Q: An isoleucine next to a proline, on a helix of the target, lies against several side chains of the starting binder. The target is a helix-turn-helix transcriptional regulator from Bacteroidales, or possibly one domain of it.

Its sequence is: MALKIREVAKSKGMTMAEIAEKLGINPITLSQSLNGNPTLSRLTEVANVLEVDVSELFVQAKAEEKEVHGCLFIDGKSVVVNNKDELLSLAESLEKE

The 93-residue minibinder starts as: SNPINFIAKNFDNEEAMPETIAVLFNMLRDALRAGDKRAIREAVNAARAYLLWHREEFAEEMSEKDIAALRSGDPKRVLRVLEKLAKKRGIPL

Co-folded model of the target and the binder:
């Protein structure tokens, strides 16, 4: 999962130094913490400063609307699935019995 | 006087970018010559912090191999990236 924090900051007109100041830390420290695997706590703090939801800091994979729409008959009952995740969850529950 | 303070103060100062790159290079070079493990780590971290954040500003000078070198944190590879950037930008070291 890739990050686009610099792009979001730029769109909000904020520099690393400005974000770091609002967080009360050195901009070198902030930048280091965002390299590699930043913690959710750090990402949440940055998102709050930038006034965005934390999800906006990630490169969006286009939702592959793999149009998984369907109705299955299982044991005489209909089960509606509206996306891939619901289909996978249904399959998993059937394996458990 | 303190290279970390200079880098932090000028982190987003485009006018100071040539001097900031020179400071990053000299800081890492001097730490390597001293064999000072703590200073080496500090200099590598500062170089990574600066160059990865400003990656787009150096897109014409840094290849994917250079980015991998920065991510690796290997001090000699990071030093070569800094030297390469300085040479391409005409920054005296």
């Amino acid at each position: 999962m890739a990050l686009k924090i610099r792009e979001v900051a730029k769109s909000k007109g904020m520099t690393m130094a400005e974000i770091a100041e609002k967080l009360g830390i050195n901009p070198i420290t902030l930048s280091q913490s965002l390299n590699g695997n930043p913690t959710l706590s750090r990402l949440t703090e940055v998102a709050n400063v930038l006034e965005v939801d934390v999800s906006e800091l990630f490169v969006q994979a286009k939702a592959e609307e793999k149009e998984v729409h369907g109705c299955l008959f299982i044991d005489g009952k209909s089960v509606v699935v509206n996306n891939k995740d619901e289909l996978l969850s249904l399959a998993e529950s059937l394996e458990k019995e | 006087s303190n290279p970390i303070n200079f880098i932090a103060k000028n982190f987003d100062n485009e006018e100071a970018m040539p001097e900031t790159i020179a400071v990053l290079f000299n800081m890492l070079r001097d730490a390597l010559r001293a064999g000072d493990k703590r200073a080496i780590r500090e200099a590598v971290n500062a170089a990574r912090a600066y160059l990865l954040w400003h990656r787009e500003e150096f897109a014409e000078e840094m290849s994917e191999k250079d980015i991998a070198a920065l991510r690796s944190g290997d001090p000699k590879r990071v030093l070569r990236v800094l030297e390469k950037l300085a040479k391409k930008r005409g920054i005296p070291l």

How do the two meet?

A: That isoleucine is the target's Ile28. The binder reaches it and the surrounding surface with helix 1, the following loop and helix 3. All structures and binding effects here are computed, not measured. Each step mutates the binder's baseline, the best design so far.

Q: The binder's loop residue Phe11 rests on the target's Met16, Pro27 and Ile28. Ala49, in helix 3, touches Ile28 and Ser31, its backbone hydrogen-bonding to Ser31. What does Phe11Trp + Ala49Phe do to binding?

A: It greatly weakens predicted binding. No reliable arrangement emerges. Both side chains grow, so crowding is plausible, but neither can be singled out.

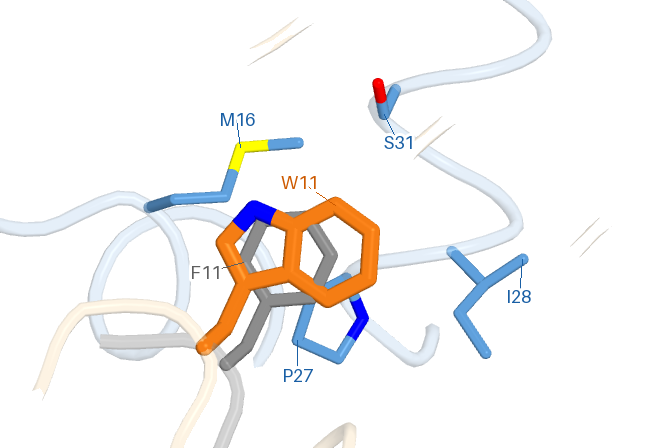
Phe11Trp by Met16, Pro27, Ile28 and Ser31, with the old side chain gray, the new one orange and target residues blue. Throughout, dashed lines are the polar contacts of just the one model drawn; the description keeps to bonds found in a majority of the models.

Q: Asp12, in the loop, lies against the target's Thr15, hydrogen-bonding to it and to the backbone of Met16 and Ala17. Does Asp12Gln tighten or loosen the modelled complex?

A: It loosens it drastically, leaving the placement uncertain. A short carboxylate suits the exposed backbone NH groups at a helix's start, and longer, neutral glutamine probably fits less well.

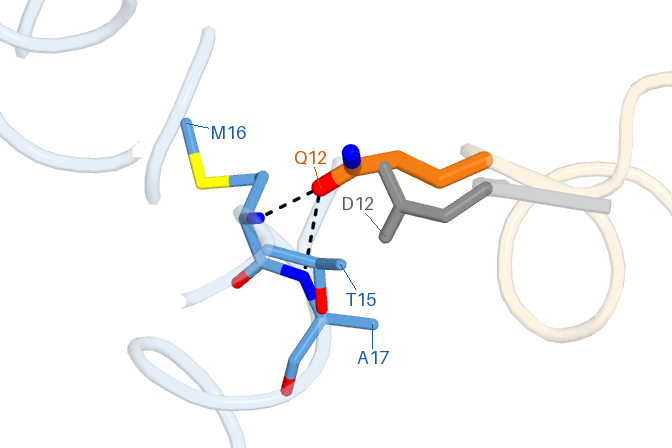
Asp12Gln near the target's Thr15, Met16 and Ala17.

Q: Ala8, in helix 1, touches the target's Pro27 and Ile28, while Ala49 meets Ile28 and Ser31. Is binding worse or better with Ala8Glu + Ala49Gly?

A: Far worse, by prediction. Glu8 additionally reaches Asn26, and Gly49 keeps only the backbone hydrogen bond. Despite new contacts elsewhere, a charge beside nonpolar residues or the missing methyl group may be costly.

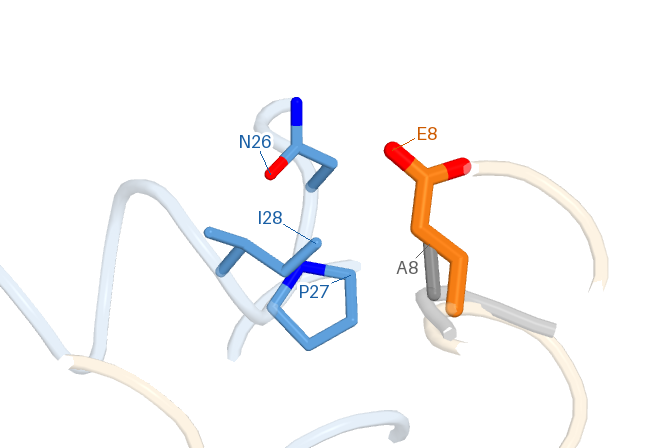
Ala8Glu beside the target's Asn26, Pro27 and Ile28.

Q: Would Phe11Tyr, adding a hydroxyl to the ring on Met16, Pro27 and Ile28, be preferred over the baseline?

A: No, the baseline is predicted to bind much better. Tyr11 keeps those partners and hydrogen-bonds to the target's Ser31, but Ala49 loses Ile28. Accommodating the hydroxyl may disturb the nonpolar packing.

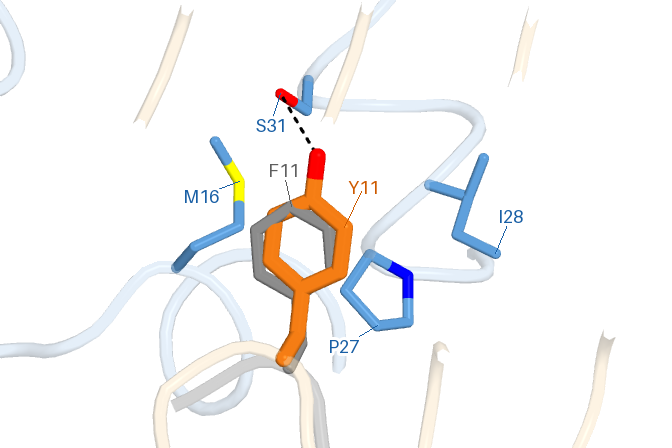
Phe11Tyr among the target's Met16, Pro27, Ile28 and Ser31.

Q: What does Phe11Val + Ala49Met do, shrinking the side chain on Met16, Pro27 and Ile28 and lengthening the one on Ile28 and Ser31?

A: It sharply weakens computed binding, and the binder finds no convincing position. Valine may leave a gap, methionine may lack room, or both.

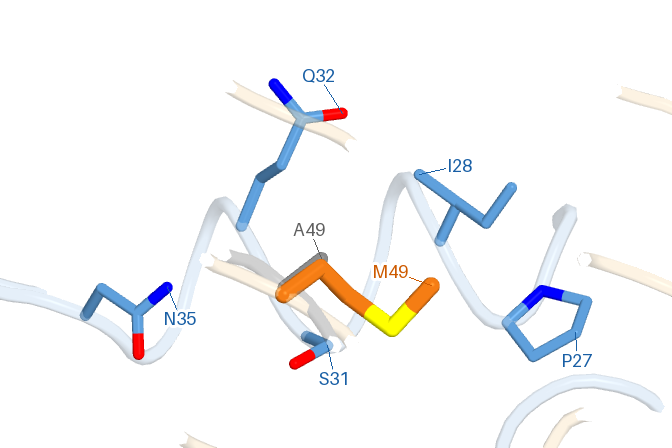
Ala49Met, overlaid on the earlier pose, with the target's Pro27, Ile28, Ser31, Gln32 and Asn35.

Q: Does Ala8Asn, replacing the methyl group on Pro27 and Ile28, tighten or loosen the modelled complex?

A: It tightens it, and this variant becomes the baseline. Asn8 retains both partners, reaches the target's Asn26 and hydrogen-bonds to the backbone of Ile28, while Asp12 settles against Met16. The small amide probably satisfies an exposed backbone group without disrupting the packing.

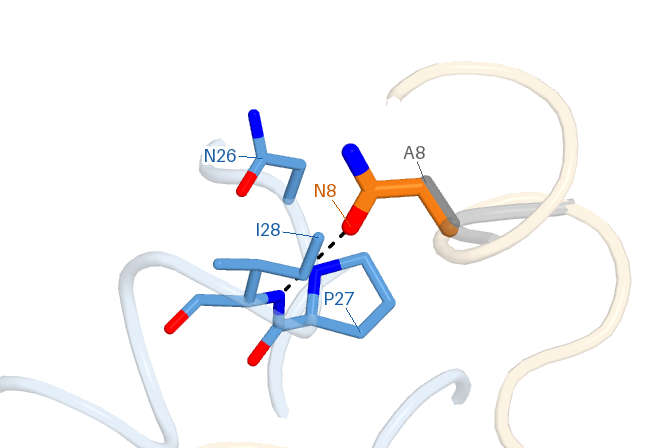
Ala8Asn beside the target's Asn26, Pro27 and Ile28.

Q: Ala49 now touches Ile28 and keeps its backbone bond to Ser31. Is binding worse or better with Ala49Phe alone?

A: Much worse in the model. The backbone bond survives, but the ring trades Ile28 for Ser31, Gln32 and Asn35. The binder's Asn45 and Leu52 lose their packing on Gln32 and Asn35, suggesting that the bulk displaces its neighbors.

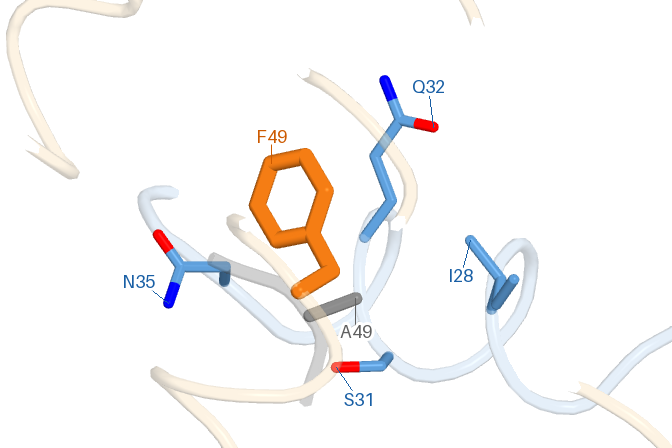
Ala49Phe with the target's Ile28, Ser31, Gln32 and Asn35.

Q: Ile4, in helix 1, leans on Ile28, and Arg48, in helix 3, grazes the target's Asn35. Would Ile4Leu + Arg48Met be preferred over the baseline?

A: Yes, it is predicted to bind better, and both mutations carry forward. Leu4 only brushes Ile28, and Met48 skims Gln32 and Asn35. The binder's Asn45 gains a hydrogen bond to Gln32, which may help, but the contacts explain little and neither mutation can claim the credit.

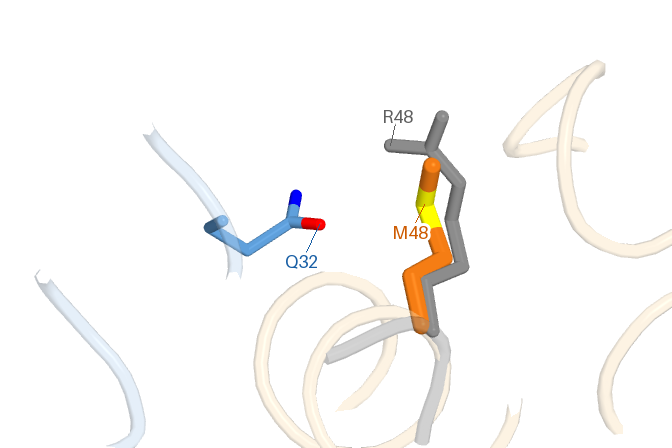
Arg48Met near the target's Gln32.

Q: Leu52, in helix 3, rests against the target's Asn35. What does Leu52Pro do to binding?

A: It severely weakens predicted binding. Pro52 has no lasting contact, and the Asn45 hydrogen bond disappears. Met48 gains a backbone bond to Asn35 and Glu56 a salt bridge to the target's Lys10, hinting that proline, which lacks a backbone NH, distorts the helix.

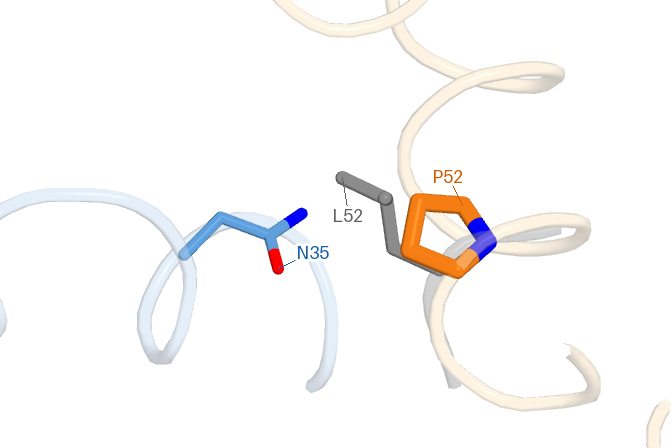
Leu52Pro next to the target's Asn35.

Q: Phe11 covers Met16, Pro27 and Ile28. Glu56, in helix 3, forms a salt bridge with the target's Arg6 but sits near its like-charged Glu7. Does Phe11Ile + Glu56Ala tighten or loosen the modelled complex?

A: It loosens it greatly. Ile11 exchanges Ile28 for Ala17, and Ala56 hardly reaches Arg6. Asn45 also loses its hydrogen bond, and Trp53 its contact with the target's Ala9. Any relief from repulsion seems outweighed by the lost ring, salt bridge or both.

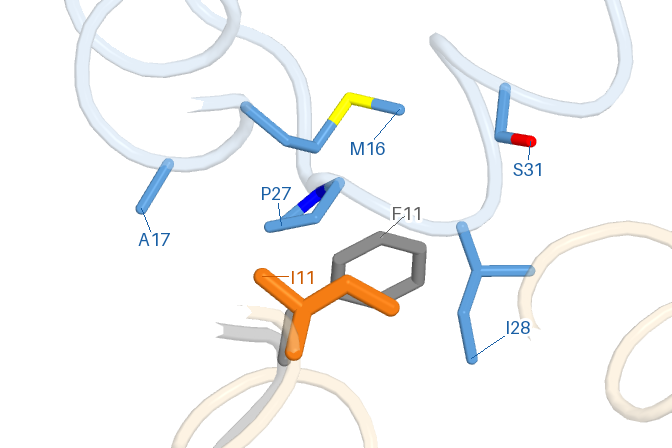
Phe11Ile among the target's Met16, Ala17, Pro27, Ile28 and Ser31.

Q: Asn8 meets Asn26, Pro27 and Ile28, bonding to the Ile28 backbone, and Phe11 lies on Met16, Pro27 and Ile28. Is binding worse or better with Asn8Leu + Phe11Leu?

A: Far worse as computed, with no dependable docking. Leucine can neither hydrogen-bond through its side chain nor offer a flat ring, and either loss might matter.

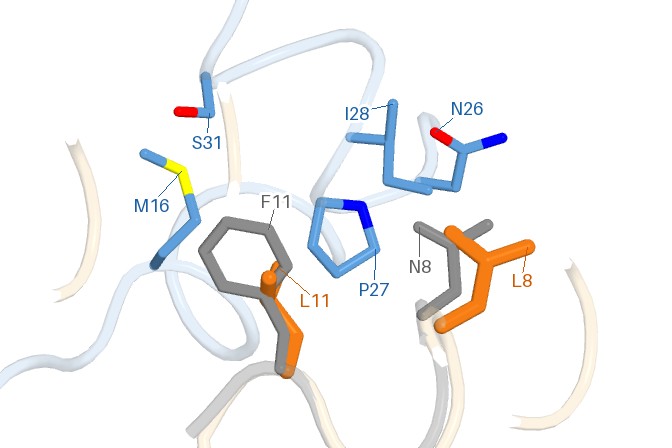
Asn8Leu + Phe11Leu, overlaid on the earlier pose, with the target's Met16, Asn26, Pro27, Ile28 and Ser31.

Q: Trp53, in helix 3, spans the target's Ile5, Arg6, Ala9 and Met16, with a backbone hydrogen bond to Arg6. Would Trp53Gln be preferred over the baseline?

A: No, the baseline is expected to bind far better. Gln53 keeps only Met16 and hydrogen-bonds to Asn35, while the binder shifts and the Asn45 bond is lost. The broad indole probably anchors a patch that glutamine cannot fill.

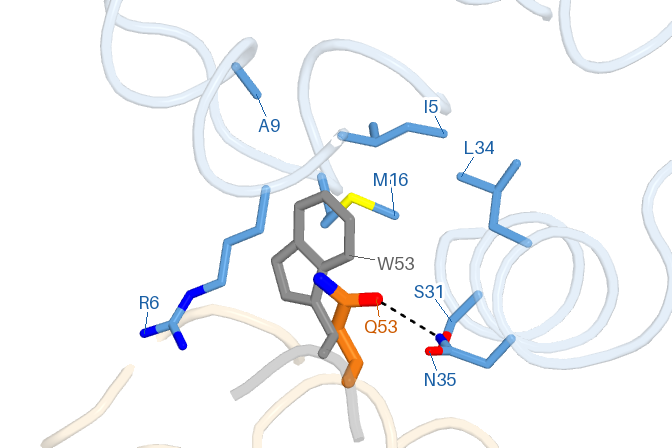
Trp53Gln with the target's Ile5, Arg6, Ala9, Met16, Ser31, Leu34 and Asn35.

Q: What does Phe11Asn + Asp12Gln do, replacing the ring on Met16, Pro27 and Ile28 and the carboxylate bonded to Thr15, Met16 and Ala17?

A: It weakens predicted binding heavily, and no credible complex forms. Asp12Gln was damaging by itself earlier, so the effect of Asn11 is unclear.

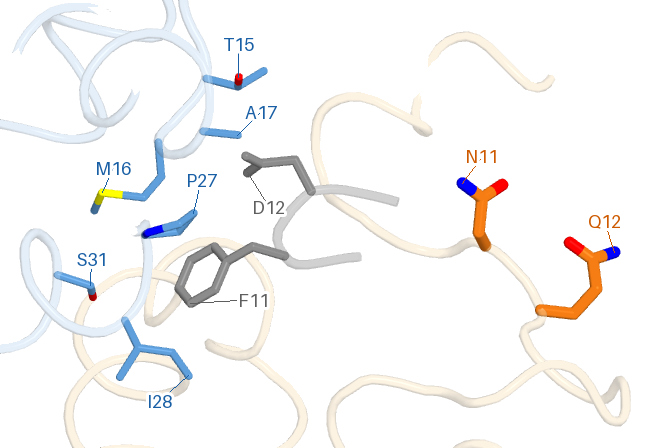
Phe11Asn + Asp12Gln, overlaid on the earlier pose, with the target's Thr15, Met16, Ala17, Pro27, Ile28 and Ser31.

Q: Asp12 holds those same hydrogen bonds, and Asn45, in helix 3, touches and hydrogen-bonds to the target's Gln32. Does Asp12Gln + Asn45Gln tighten or loosen the modelled complex?

A: It loosens it substantially. Gln12 touches Thr15 and Met16 without hydrogen bonds, Gln45 scarcely meets Gln32, and Trp53 loses Ala9. Both glutamines may overreach, though Asp12Gln alone could account for the decline.

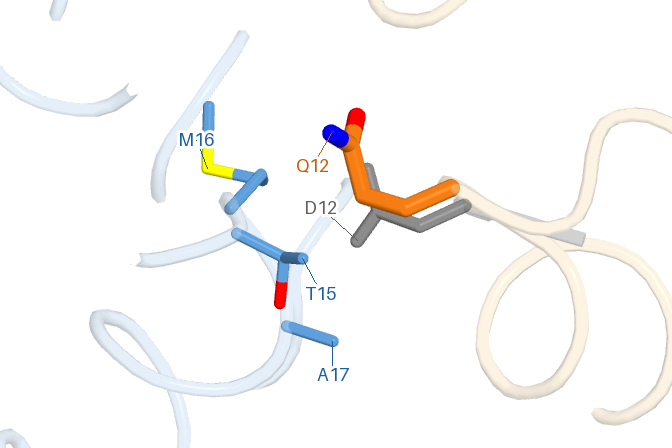
Asp12Gln by the target's Thr15, Met16 and Ala17.

Q: Leu4 only brushes Ile28. Is binding worse or better with Leu4Ala?

A: Neither; predicted binding is about unchanged, and the baseline keeps Leu4. Alanine also grazes Ile28, suggesting that leucine's extra bulk adds little.

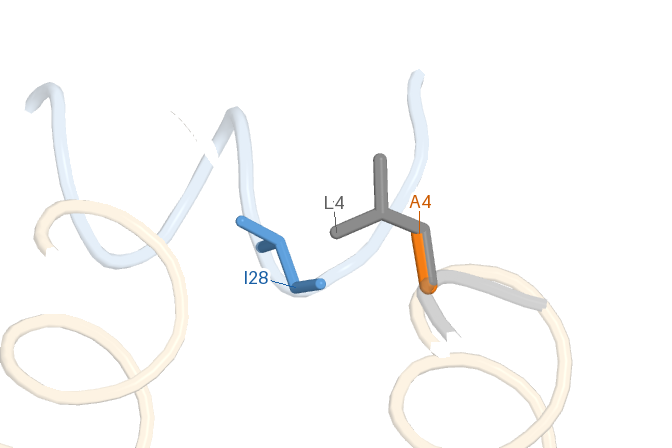
Leu4Ala near the target's Ile28.

Q: Asn8 bonds to the Ile28 backbone beside Asn26 and Pro27, and Asp12 bonds to Thr15, Met16 and Ala17. Would Asn8Met + Asp12His be preferred over the baseline?

A: No, the baseline binds much better in the prediction, and the variant has no trustworthy placement. Larger side chains replace both compact hydrogen-bonding ones, and either change could be responsible.

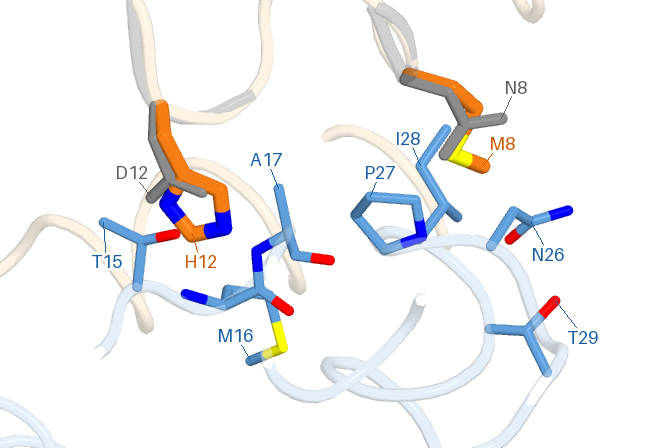
Asn8Met + Asp12His, overlaid on the earlier pose, with the target's Thr15, Met16, Ala17, Asn26, Pro27, Ile28 and Thr29.

Q: Which design comes out best overall?

A: The one carrying Ile4Leu + Ala8Asn + Arg48Met. It is predicted to bind far better than the start, with a confidently modelled interface.

Its sequence is: SNPLNFINKNFDNEEAMPETIAVLFNMLRDALRAGDKRAIREAVNAAMAYLLWHREEFAEEMSEKDIAALRSGDPKRVLRVLEKLAKKRGIPL

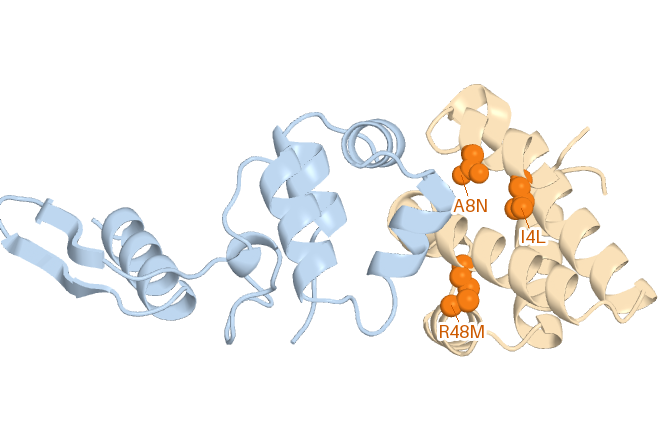
The final complex, target pale blue and binder pale orange, with side chains that differ from the start as orange spheres.

Q: What does this target want from a binder?

A: The predictions favor close nonpolar packing around the target's Met16, Pro27 and Ile28, supplied by the binder's Ile7, Phe11 and small Ala49, with Trp53 covering the patch from Ile5 to Ala9 and Met16. They also favor short polar side chains that reach the target's backbone: Asn8 at Ile28, and Asp12 at Met16 and Ala17.

Along helix 3, the best design has Asn45 on Gln32, Leu52 on Asn35, and Glu56 and Glu57 paired with Arg6, although the separate value of Asn45 and the glutamates is untested. Position 4 accepts leucine or alanine.

The predictions argue against a hydroxyl on the ring at 11, glutamine at 12 or 53, a bulky ring at 49 and proline at 52. A new hydrogen bond does not appear to repay the loss of good packing.